User: The target is the ribonuclease P protein component from Ignavibacteria: MKQFGLSTVEKLKRRNEIKKVISFGTTIFSADKKIKAIYFVEENQEKTAVKITPAVFKKLGCAVWRNRIKRLIRESYRLNKHELILKSTRKKKDLKIIFSPQNINEKTNKHVKLDEILPGMLDVINKIKEKI

The starting antibody Fv, numbered sequentially along each chain, is: VH: QVQLQQSDAELVKPGASVKISCKASGYNITSNFLHWVKQKPEQGLEWIGYIYAEAGLIKYNEKFKGKATLTADKSSSTAYMQLNSLTSEDSAVYFCKMDGPSYWGQGTTLTVSS VL: DIVMTQSQKFMSTSLGNRVSVTCKASQNVDDLFAWFQQKPGQSPKTLIYSANRRQSGVPDRFTGSGSGTDFTLTINNVQSEDLAEYFCQQVESDPYTFGGGTKLEIK

Predicted complex (target, then binder):
Amino acid sequence: MKQFGLSTVEKLKRRNEIKKVISFGTTIFSADKKIKAIYFVEENQEKTAVKITPAVFKKLGCAVWRNRIKRLIRESYRLNKHELILKSTRKKKDLKIIFSPQNINEKTNKHVKLDEILPGMLDVINKIKEKI
Amino acid sequence: QVQLQQSDAELVKPGASVKISCKASGYNITSNFLHWVKQKPEQGLEWIGYIYAEAGLIKYNEKFKGKATLTADKSSSTAYMQLNSLTSEDSAVYFCKMDGPSYWGQGTTLTVSS
Amino acid sequence: DIVMTQSQKFMSTSLGNRVSVTCKASQNVDDLFAWFQQKPGQSPKTLIYSANRRQSGVPDRFTGSGSGTDFTLTINNVQSEDLAEYFCQQVESDPYTFGGGTKLEIK
């Protein structure tokens, strides 16, 4: 089943693109300390894109748990991406963003819900928007 | 924004061990990749490895496996590099470096002398 | 290991001149590449990341170019404070190797 709300051009998938974000990107945290984002900005006069991926490391929980966190991150982004995409287009900026849970793991947060992820996601999306 | 403070210079004898610290202000050092880099006085830089403690990721340059051990403590926001079985070849300045964007510690000078 | 070669260990120039520091990778590193400046007794400072992007606070007289295997740091209008050693680094694969350095001196 295709991921709802994110097209192929919105997915950050290439190894070297991910390494570029990790190595050279800017790291920010949500005020509630539940979300970390690393973002990389490029000037692009021709065409802009905002690409994102969740990163949930194996240490944090089992595969089912990790996939749920990834889905919640993607849904939170989808609900709040519009203003960021508009600004990136207006400013002629390409964005690559990695979102990770912060201070969240299966042992401490077994049944994570959208309302636990969404405020942190909105906060980091707004912080990125303000910087571009 | 982020500042990295390393422990003071060390003068040690061959065969000893030393533990160099790197403390972050601004956010917890365990929350991203922290690299360690060696510089001999008249030579270039060598990458030792990284630790990303919250992710459970540690990687070593093969050249430094067995020589260096990387750890971190979340409660104190401090990373450590232990160097074992010291010889004069280990005399160098050692830097910690945080990704995102790049922040460097001030360096810790290690002198191994009899 | 990817070998990073800076063929010039020393370079001399005069104030106001343009200089180029080169670095060659033994295999393709795309734009997973950075330039650092290190003044005597100081830690390195990132000048250029992703091959051609200036770090915040770096003067625009510093420019990076190249991709793949051949990289150049160009310093236009050299100033006295540019007296330093310049290192390249690849971050494509571990170990994340550095070049041997180029010391810039001013006549």
């Amino acid at each position: 089943m295709k991921q709802f709300g994110l097209s192929t051009v919105e997915k950050l998938k290439r190894r070297n693109e991910i390494k570029k974000v990790i190595s050279f990107g800017t790291t920010i945290f949500s005020a509630d300390k539940k979300i970390k984002a690393i973002y990389f900005v490029e000037e692009n006069q021709e065409k802009t894109a905002v690409k994102i991926t969740p990163a949930v490391f194996k240490k944090l929980g089992c595969a089912v748990w990790r996939n749920r966190i990834k889905r919640l991150i993607r849904e939170s982004y989808r609900l709040n991406k519009h203003e960021l995409i508009l600004k990136s287009t207006r400013k002629k900026k390409d964005l690559k963003i990695i979102f990770s849970p912060q201070n969240i793991n299966e042992k401490t947060n077994k049944h994570v819900k959208l309302d636990e992820i969404l405020p942190g996601m909105l906060d980091v999306i707004n912080k990125i928007k303000e910087k571009i | 924004q982020v500042q990295l403070q390393q422990s003071d210079a060390e003068l040690v004898k061959p065969g000893a061990s030393v533990k160099i610290s790197c403390k972050a202000s601004g956010y917890n050092i365990t929350s991203n990749f922290l690299h360690w880099v060696k510089q001999k006085p008249e030579q270039g830089l060598e990458w030792i490895g990284y630790i990303y403690a919250e992710a459970g990721l540690i990687k070593y340059n093969e050249k430094f496996k067995g020589k260096a051990t990387l750890t971190a403590d979340k409660s104190s926001s401090t990373a450590y590099m232990q160097l074992n079985s010291l010889t004069s070849e280990d005399s160098a300045v050692y830097f910690c470096k945080m990704d995102g964007p790049s922040y460097w510690g001030q360096g810790t000078t290690l002198t191994v002398s009899s | 290991d990817i070998v990073m070669t800076q063929s010039q260990k020393f370079m001399s120039t005069s104030l106001g001149n343009r200089v180029s520091v080169t670095c060659k990778a033994s295999q393709n590193v795309d734009d997973l590449f950075a330039w650092f400046q290190q003044k005597p007794g100081q830690s390195p400072k990132t000048l250029i990341y992703s091959a051609n992007r200036r770090q915040s606070g770096v003067p625009d007289r510093f420019t990076g170019s190249g991709s793949g295997t051949d990289f150049t740091l160009t310093i236009n209008n050299v100033q006295s404070e540019d007296l330093a050693e310049y290192f390249c680094q690849q971050v494509e694969s571990d170990p994340y190797t550095f070049g041997g350095g180029t010391k810039l001196e001013i006549k």

Reply: All structures and binding outcomes here are predicted by computation rather than measured.

User: With the starting design as the template, what does heavy-chain Y27M do?

Reply: Predicted affinity is about the same, so the template stays. In CDR-H1, Y27 rests against target F29. Methionine keeps that contact and also reaches target T27, while heavy-chain N32 loses its hydrogen bond to target K36. A flexible hydrophobic side chain seems an adequate substitute for the ring.

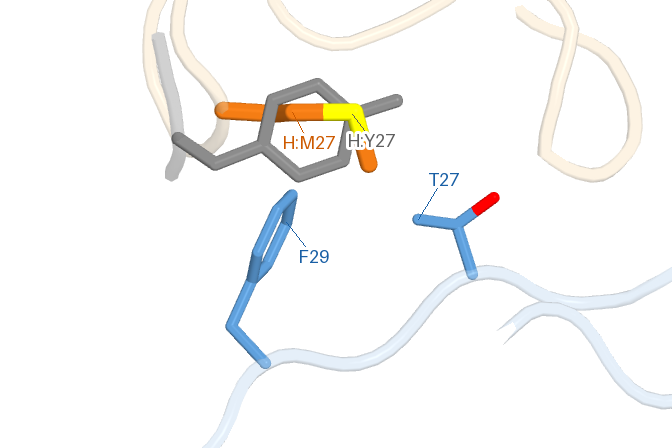
Heavy-chain Y27M beside target T27 and F29, with the old side chain gray, the new one orange and target residues blue. Here and below, any dashes link polar atoms that lie close in one sampled model; only those that persist from model to model count as bonds in the text.

User: What about heavy-chain Y27G together with light-chain L32F?

Reply: The modelled interaction gets much weaker, and the pair is dropped. Glycine removes the side chain that covers target F29, while phenylalanine puts a rigid ring where CDR-L1 L32 fits against target N16, K19 and K20. No reliable pose emerges, and either mutation could be responsible.

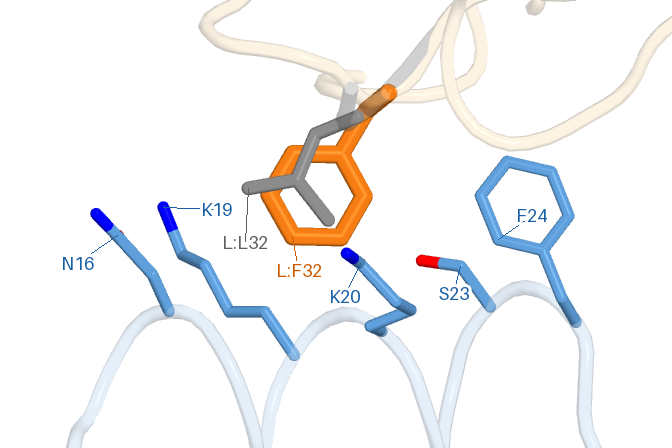
Light-chain L32F with target N16, K19, K20, S23 and F24.

User: How does heavy-chain L57W fare?

Reply: It is predicted to impair binding and is not kept. Leucine and tryptophan at this CDR-H2 position both touch target F57. New salt bridges appear elsewhere, but heavy-chain N32 loses its bond to target K36 and light-chain V91 leaves target S23. The larger ring may shift how the antibody sits.

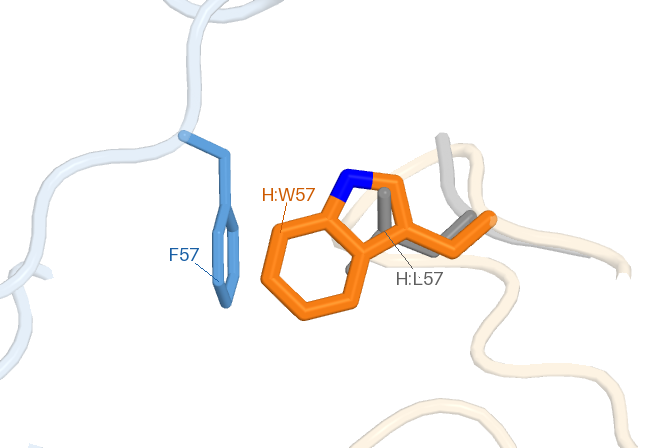
Heavy-chain L57W next to target F57.

User: And heavy-chain N32H?

Reply: The predicted effect is neutral, leaving the template unchanged. In CDR-H1, N32 hydrogen-bonds to target T27 and K36, whereas histidine simply leans on T27. Heavy-chain E54 gains a salt bridge to K36, but other contacts go, including the backbone bond between heavy-chain G100 and target T27. Gains and losses appear to cancel.

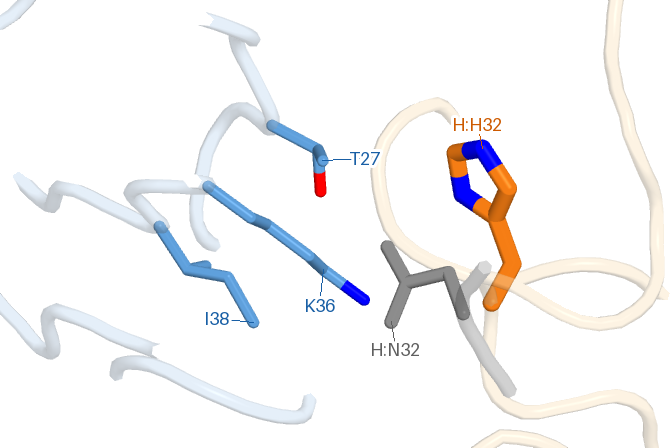
Heavy-chain N32H with target T27, K36 and I38.

User: What happens with light-chain F33L?

Reply: Predicted affinity decreases sharply, so the template keeps F33. This CDR-L1 residue only grazes target F24, yet the leucine variant cannot be placed with confidence. So slight a contact does not explain the loss; the ring may instead support the loop from within.

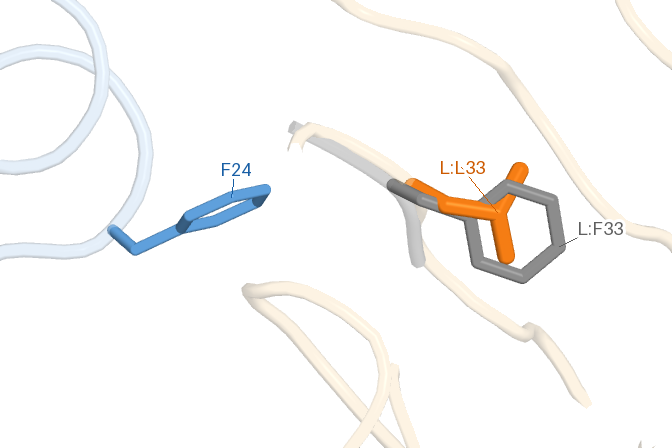
Light-chain F33L, laid onto the template's pose, near target F24.

User: Suppose heavy-chain G100Y is combined with light-chain R53Y?

Reply: The predicted effect is strongly negative, and neither is retained. In CDR-H3, G100 bonds backbone to backbone with target T27. In CDR-L2, R53 lies against target F40 and hydrogen-bonds to the backbone of V41. The variant has no dependable pose. Tyrosine could crowd the close approach at position 100, but the two mutations cannot be separated.

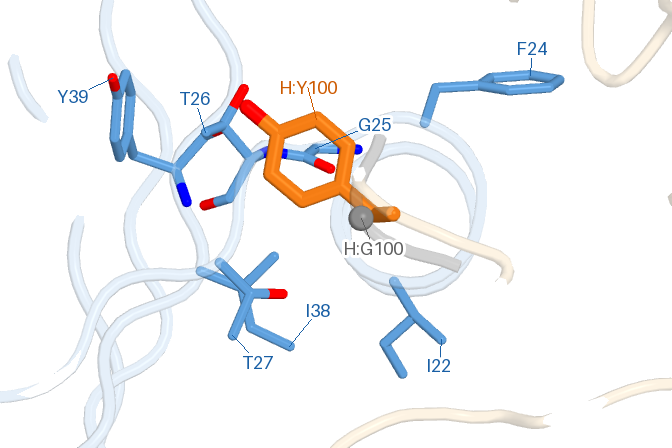
Heavy-chain G100Y, laid onto the template's pose, with target I22, F24, G25, T26, T27, I38 and Y39.

User: What does heavy-chain F33Y do?

Reply: It is predicted to improve binding, and this variant becomes the template. Both rings sit against target I22 from CDR-H1. Tyrosine adds a hydroxyl that might suit a partly exposed position, but it shows no new hydrogen bond to the target, so the contacts leave the gain unexplained.

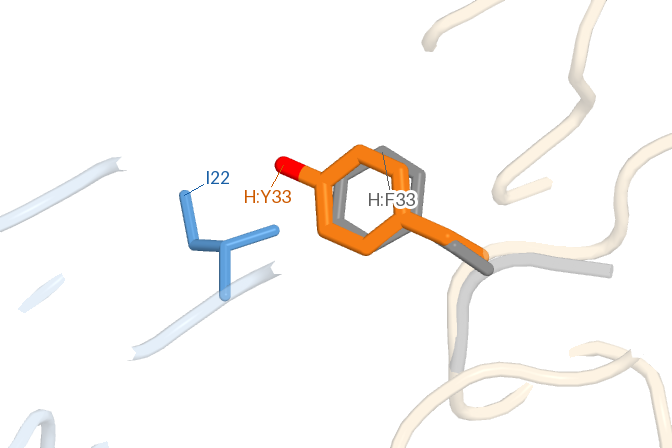
Heavy-chain F33Y against target I22.

User: How about heavy-chain Y33F with light-chain E92F?

Reply: The modelled interaction gets weaker, so the template holds. Heavy-chain position 33 still touches target I22. In CDR-L3, E92 has a salt bridge to target R15 and backbone hydrogen bonds to R15 and K19. Phenylalanine gives up R15, keeps the K19 bond and settles against target N16. Undoing the favorable tyrosine could account for the loss by itself.

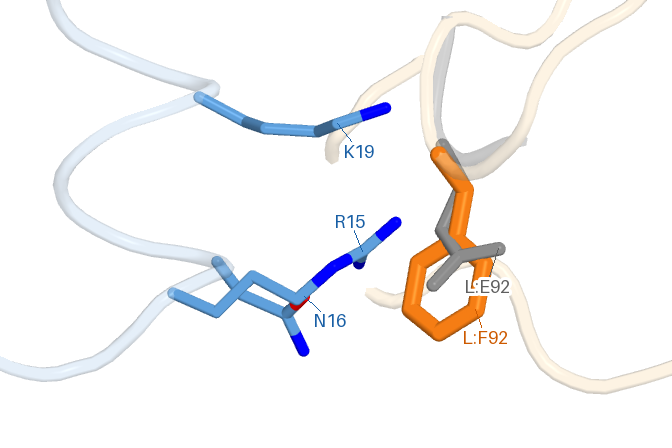
Light-chain E92F with target R15, N16 and K19.

User: And heavy-chain Y33F with heavy-chain A53V?

Reply: Predicted affinity decreases greatly, and both are discarded. Position 33 keeps its contact with target I22, and CDR-H2 position 53 keeps its backbone bond to target K59. However, heavy-chain N32 and E54 lose hydrogen bonds to target K36 and N103, respectively. The drop seems too large for the reversion alone, suggesting that branched valine disturbs the loop.

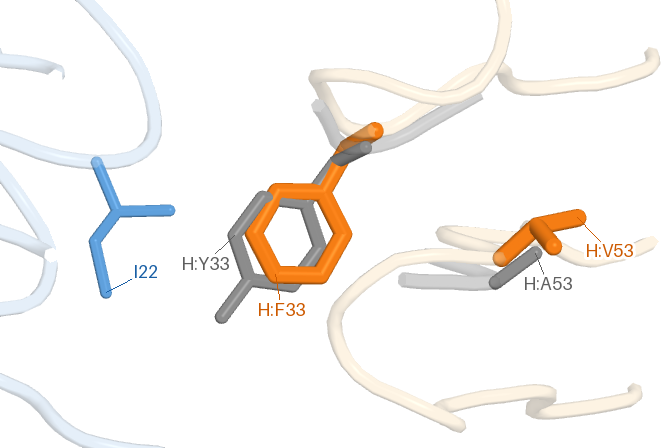
Heavy-chain Y33F and A53V, with target I22.

User: What does light-chain E92F do alone?

Reply: The modelled interaction is essentially unchanged, and the template keeps E92. The ring again trades the bonds to target R15 for contact with N16, preserving the backbone bond to K19. The salt bridge therefore looks replaceable, and the earlier loss with this mutation points to heavy-chain Y33F.

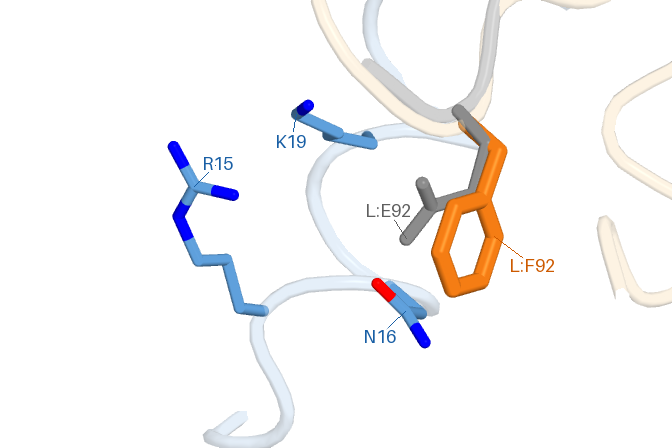
Light-chain E92F beside target R15, N16 and K19.

User: What if heavy-chain N32F accompanies light-chain E92F?

Reply: The predicted effect is positive, and both enter the template. Heavy-chain F32 exchanges hydrogen bonds to target T27 and K36 for packing against T27 and F29, while heavy-chain E54 forms a salt bridge with K36. Light-chain F92 again meets target N16. Since E92F alone is neutral, N32F is the likely contributor, though the two may cooperate. Its nonpolar ring reaches F29, which histidine does not.

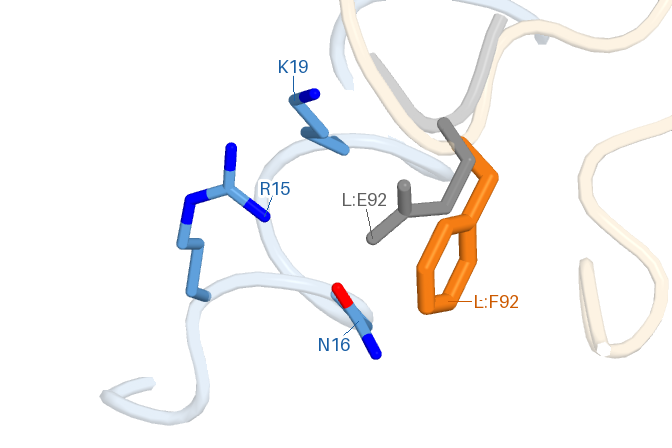
Light-chain E92F in the paired variant, with target R15, N16 and K19.

User: How does light-chain S50M turn out?

Reply: It is predicted to impair binding, so serine stays. In CDR-L2, S50 nestles against target F24 and F40. Methionine keeps those contacts and adds K20, and an unfavorable approach between light-chain D31 and target E42 disappears. These apparent gains do not explain the result; the space may simply suit a small residue.

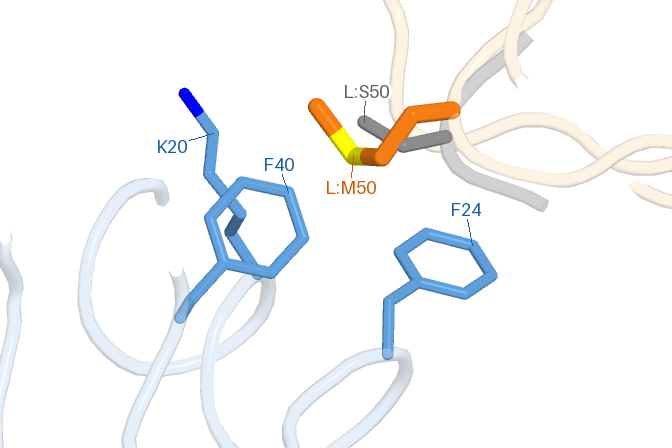
Light-chain S50M among target K20, F24 and F40.

User: What about light-chain R53K?

Reply: Predicted affinity holds steady, and the mutation is not adopted. In the current template, R53 lies along target F40 and E42. Lysine does likewise and adds a salt bridge to E42, which may be too exposed to water to contribute much. Either long, positive side chain seems acceptable.

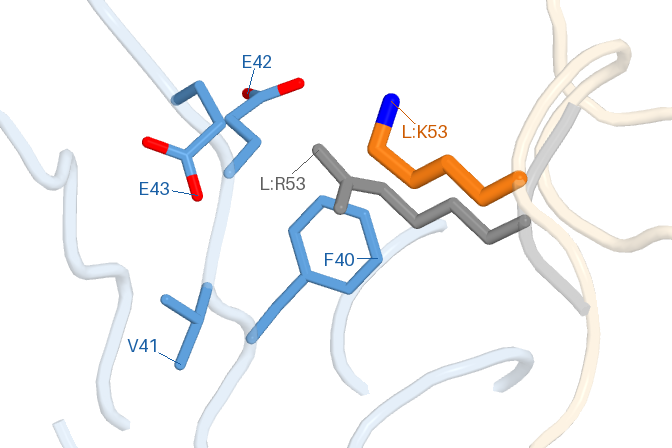
Light-chain R53K with target F40, V41, E42 and E43.

User: And heavy-chain G100I?

Reply: The modelled interaction gets far weaker, and the template stands. Glycine's backbone bonds to target T27 vanish as the antibody takes a different pose, with isoleucine against target Q45, E46, K47, T48, T89 and K92. This branched side chain probably cannot be accommodated in the original arrangement.

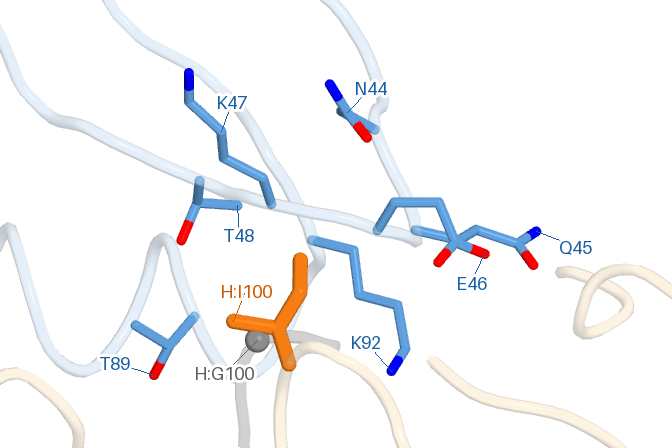
Heavy-chain G100I, with the old binder laid onto the new pose, near target N44, Q45, E46, K47, T48, T89 and K92.

User: What does light-chain F92Y change?

Reply: The predicted effect is negligible, so F92 remains. Tyrosine preserves both the contact with target N16 and the backbone bond to K19. Glutamate, phenylalanine and tyrosine all make that bond, which may explain this position's tolerance.

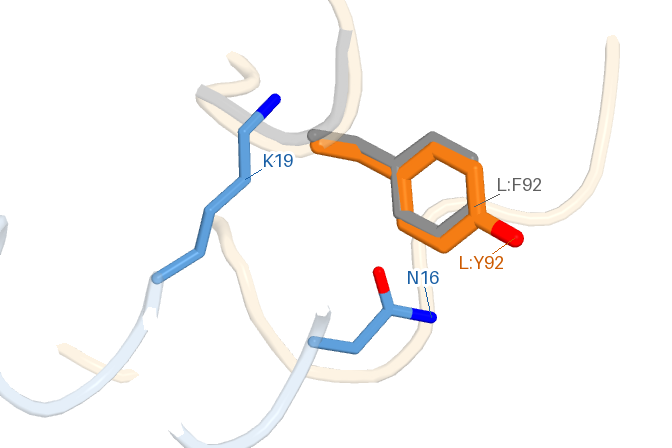
Light-chain F92Y with target N16 and K19.

User: How does heavy-chain G100P fare?

Reply: Predicted affinity increases, making this the new template. Proline has no backbone NH and loses glycine's backbone-to-backbone bond with target T27, though its backbone still hydrogen-bonds to that residue. Its ring now fits against target I22, G25 and I38, while heavy-chain D99 loses contact with target S23. Unlike isoleucine or tyrosine, proline curls back onto its backbone, so it plausibly fills a shallow hollow without crowding it and may also stiffen CDR-H3.

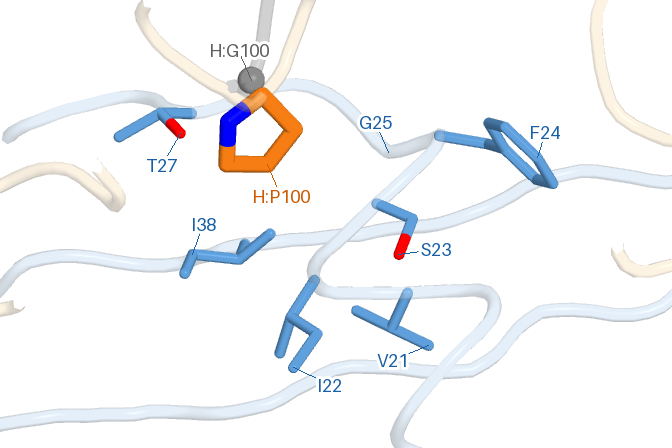
Heavy-chain G100P with target V21, I22, S23, F24, G25, T27 and I38.

User: What about heavy-chain S31P plus light-chain S50D?

Reply: The pair is predicted to impair binding severely and is set aside, with no trustworthy pose. In CDR-H1, S31 touches target F29 and hydrogen-bonds to Q102 and, through its backbone, K36. Proline removes the hydroxyl and constrains the loop, while aspartate puts a charge against target F24 and F40. Either could be the cause.

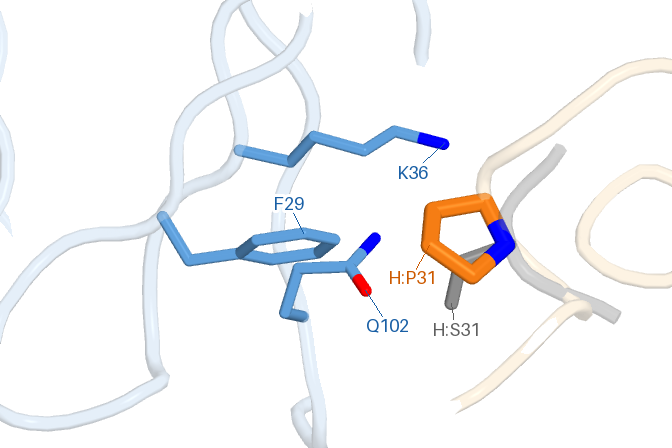
Heavy-chain S31P, laid onto the template's pose, with target F29, K36 and Q102.

User: Which design is best overall?

Reply: It carries heavy-chain N32F, F33Y and G100P with light-chain E92F. Its interface is modelled confidently, and its predicted binding is far stronger than the starting design's.

Its sequence is: VH: QVQLQQSDAELVKPGASVKISCKASGYNITSFYLHWVKQKPEQGLEWIGYIYAEAGLIKYNEKFKGKATLTADKSSSTAYMQLNSLTSEDSAVYFCKMDPPSYWGQGTTLTVSS VL: DIVMTQSQKFMSTSLGNRVSVTCKASQNVDDLFAWFQQKPGQSPKTLIYSANRRQSGVPDRFTGSGSGTDFTLTINNVQSEDLAEYFCQQVFSDPYTFGGGTKLEIK

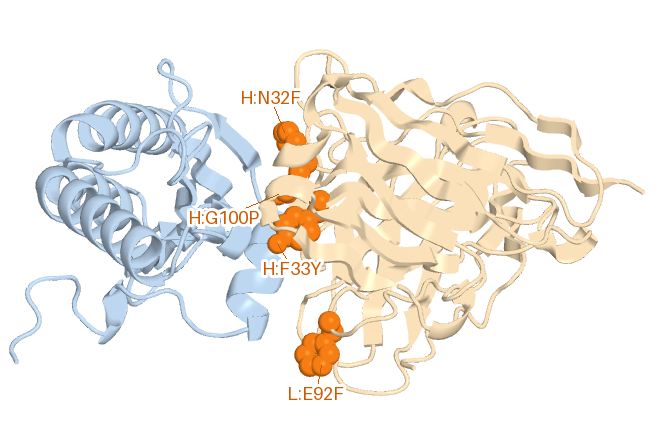
The final complex, with the target pale blue, the binder pale orange and side chains that differ from the start as orange spheres.

User: What does this target want from a binder?

Reply: The predictions favor close-fitting nonpolar contacts over target I22, T27, F29 and I38. On the heavy chain, that means tyrosine or methionine at 27, phenylalanine at 32, tyrosine at 33 and compact proline at 100. Heavy-chain S31, Y52 and E54 supply polar partners for target K36 and Q102, although their individual contributions are not isolated.

On the light chain, the favored arrangement covers target F24 and F40 with Y49 and a small S50, and meets the N16 to K20 helix with D30, D31 and L32. Light-chain F33 appears necessary despite minimal contact. Position 53 accepts arginine or lysine, and 92 accepts glutamate or an aromatic ring.

The predictions disfavor isoleucine at heavy-chain 100, tryptophan at heavy-chain 57, methionine at light-chain 50, leucine at light-chain 33 and probably valine at heavy-chain 53. Heavy-chain Y27G, G100Y and S31P and light-chain L32F, R53Y and S50D are suspect only as members of pairs. Extra bulk or another salt bridge does not reliably raise predicted affinity; a shape that fits the existing pose seems to matter more.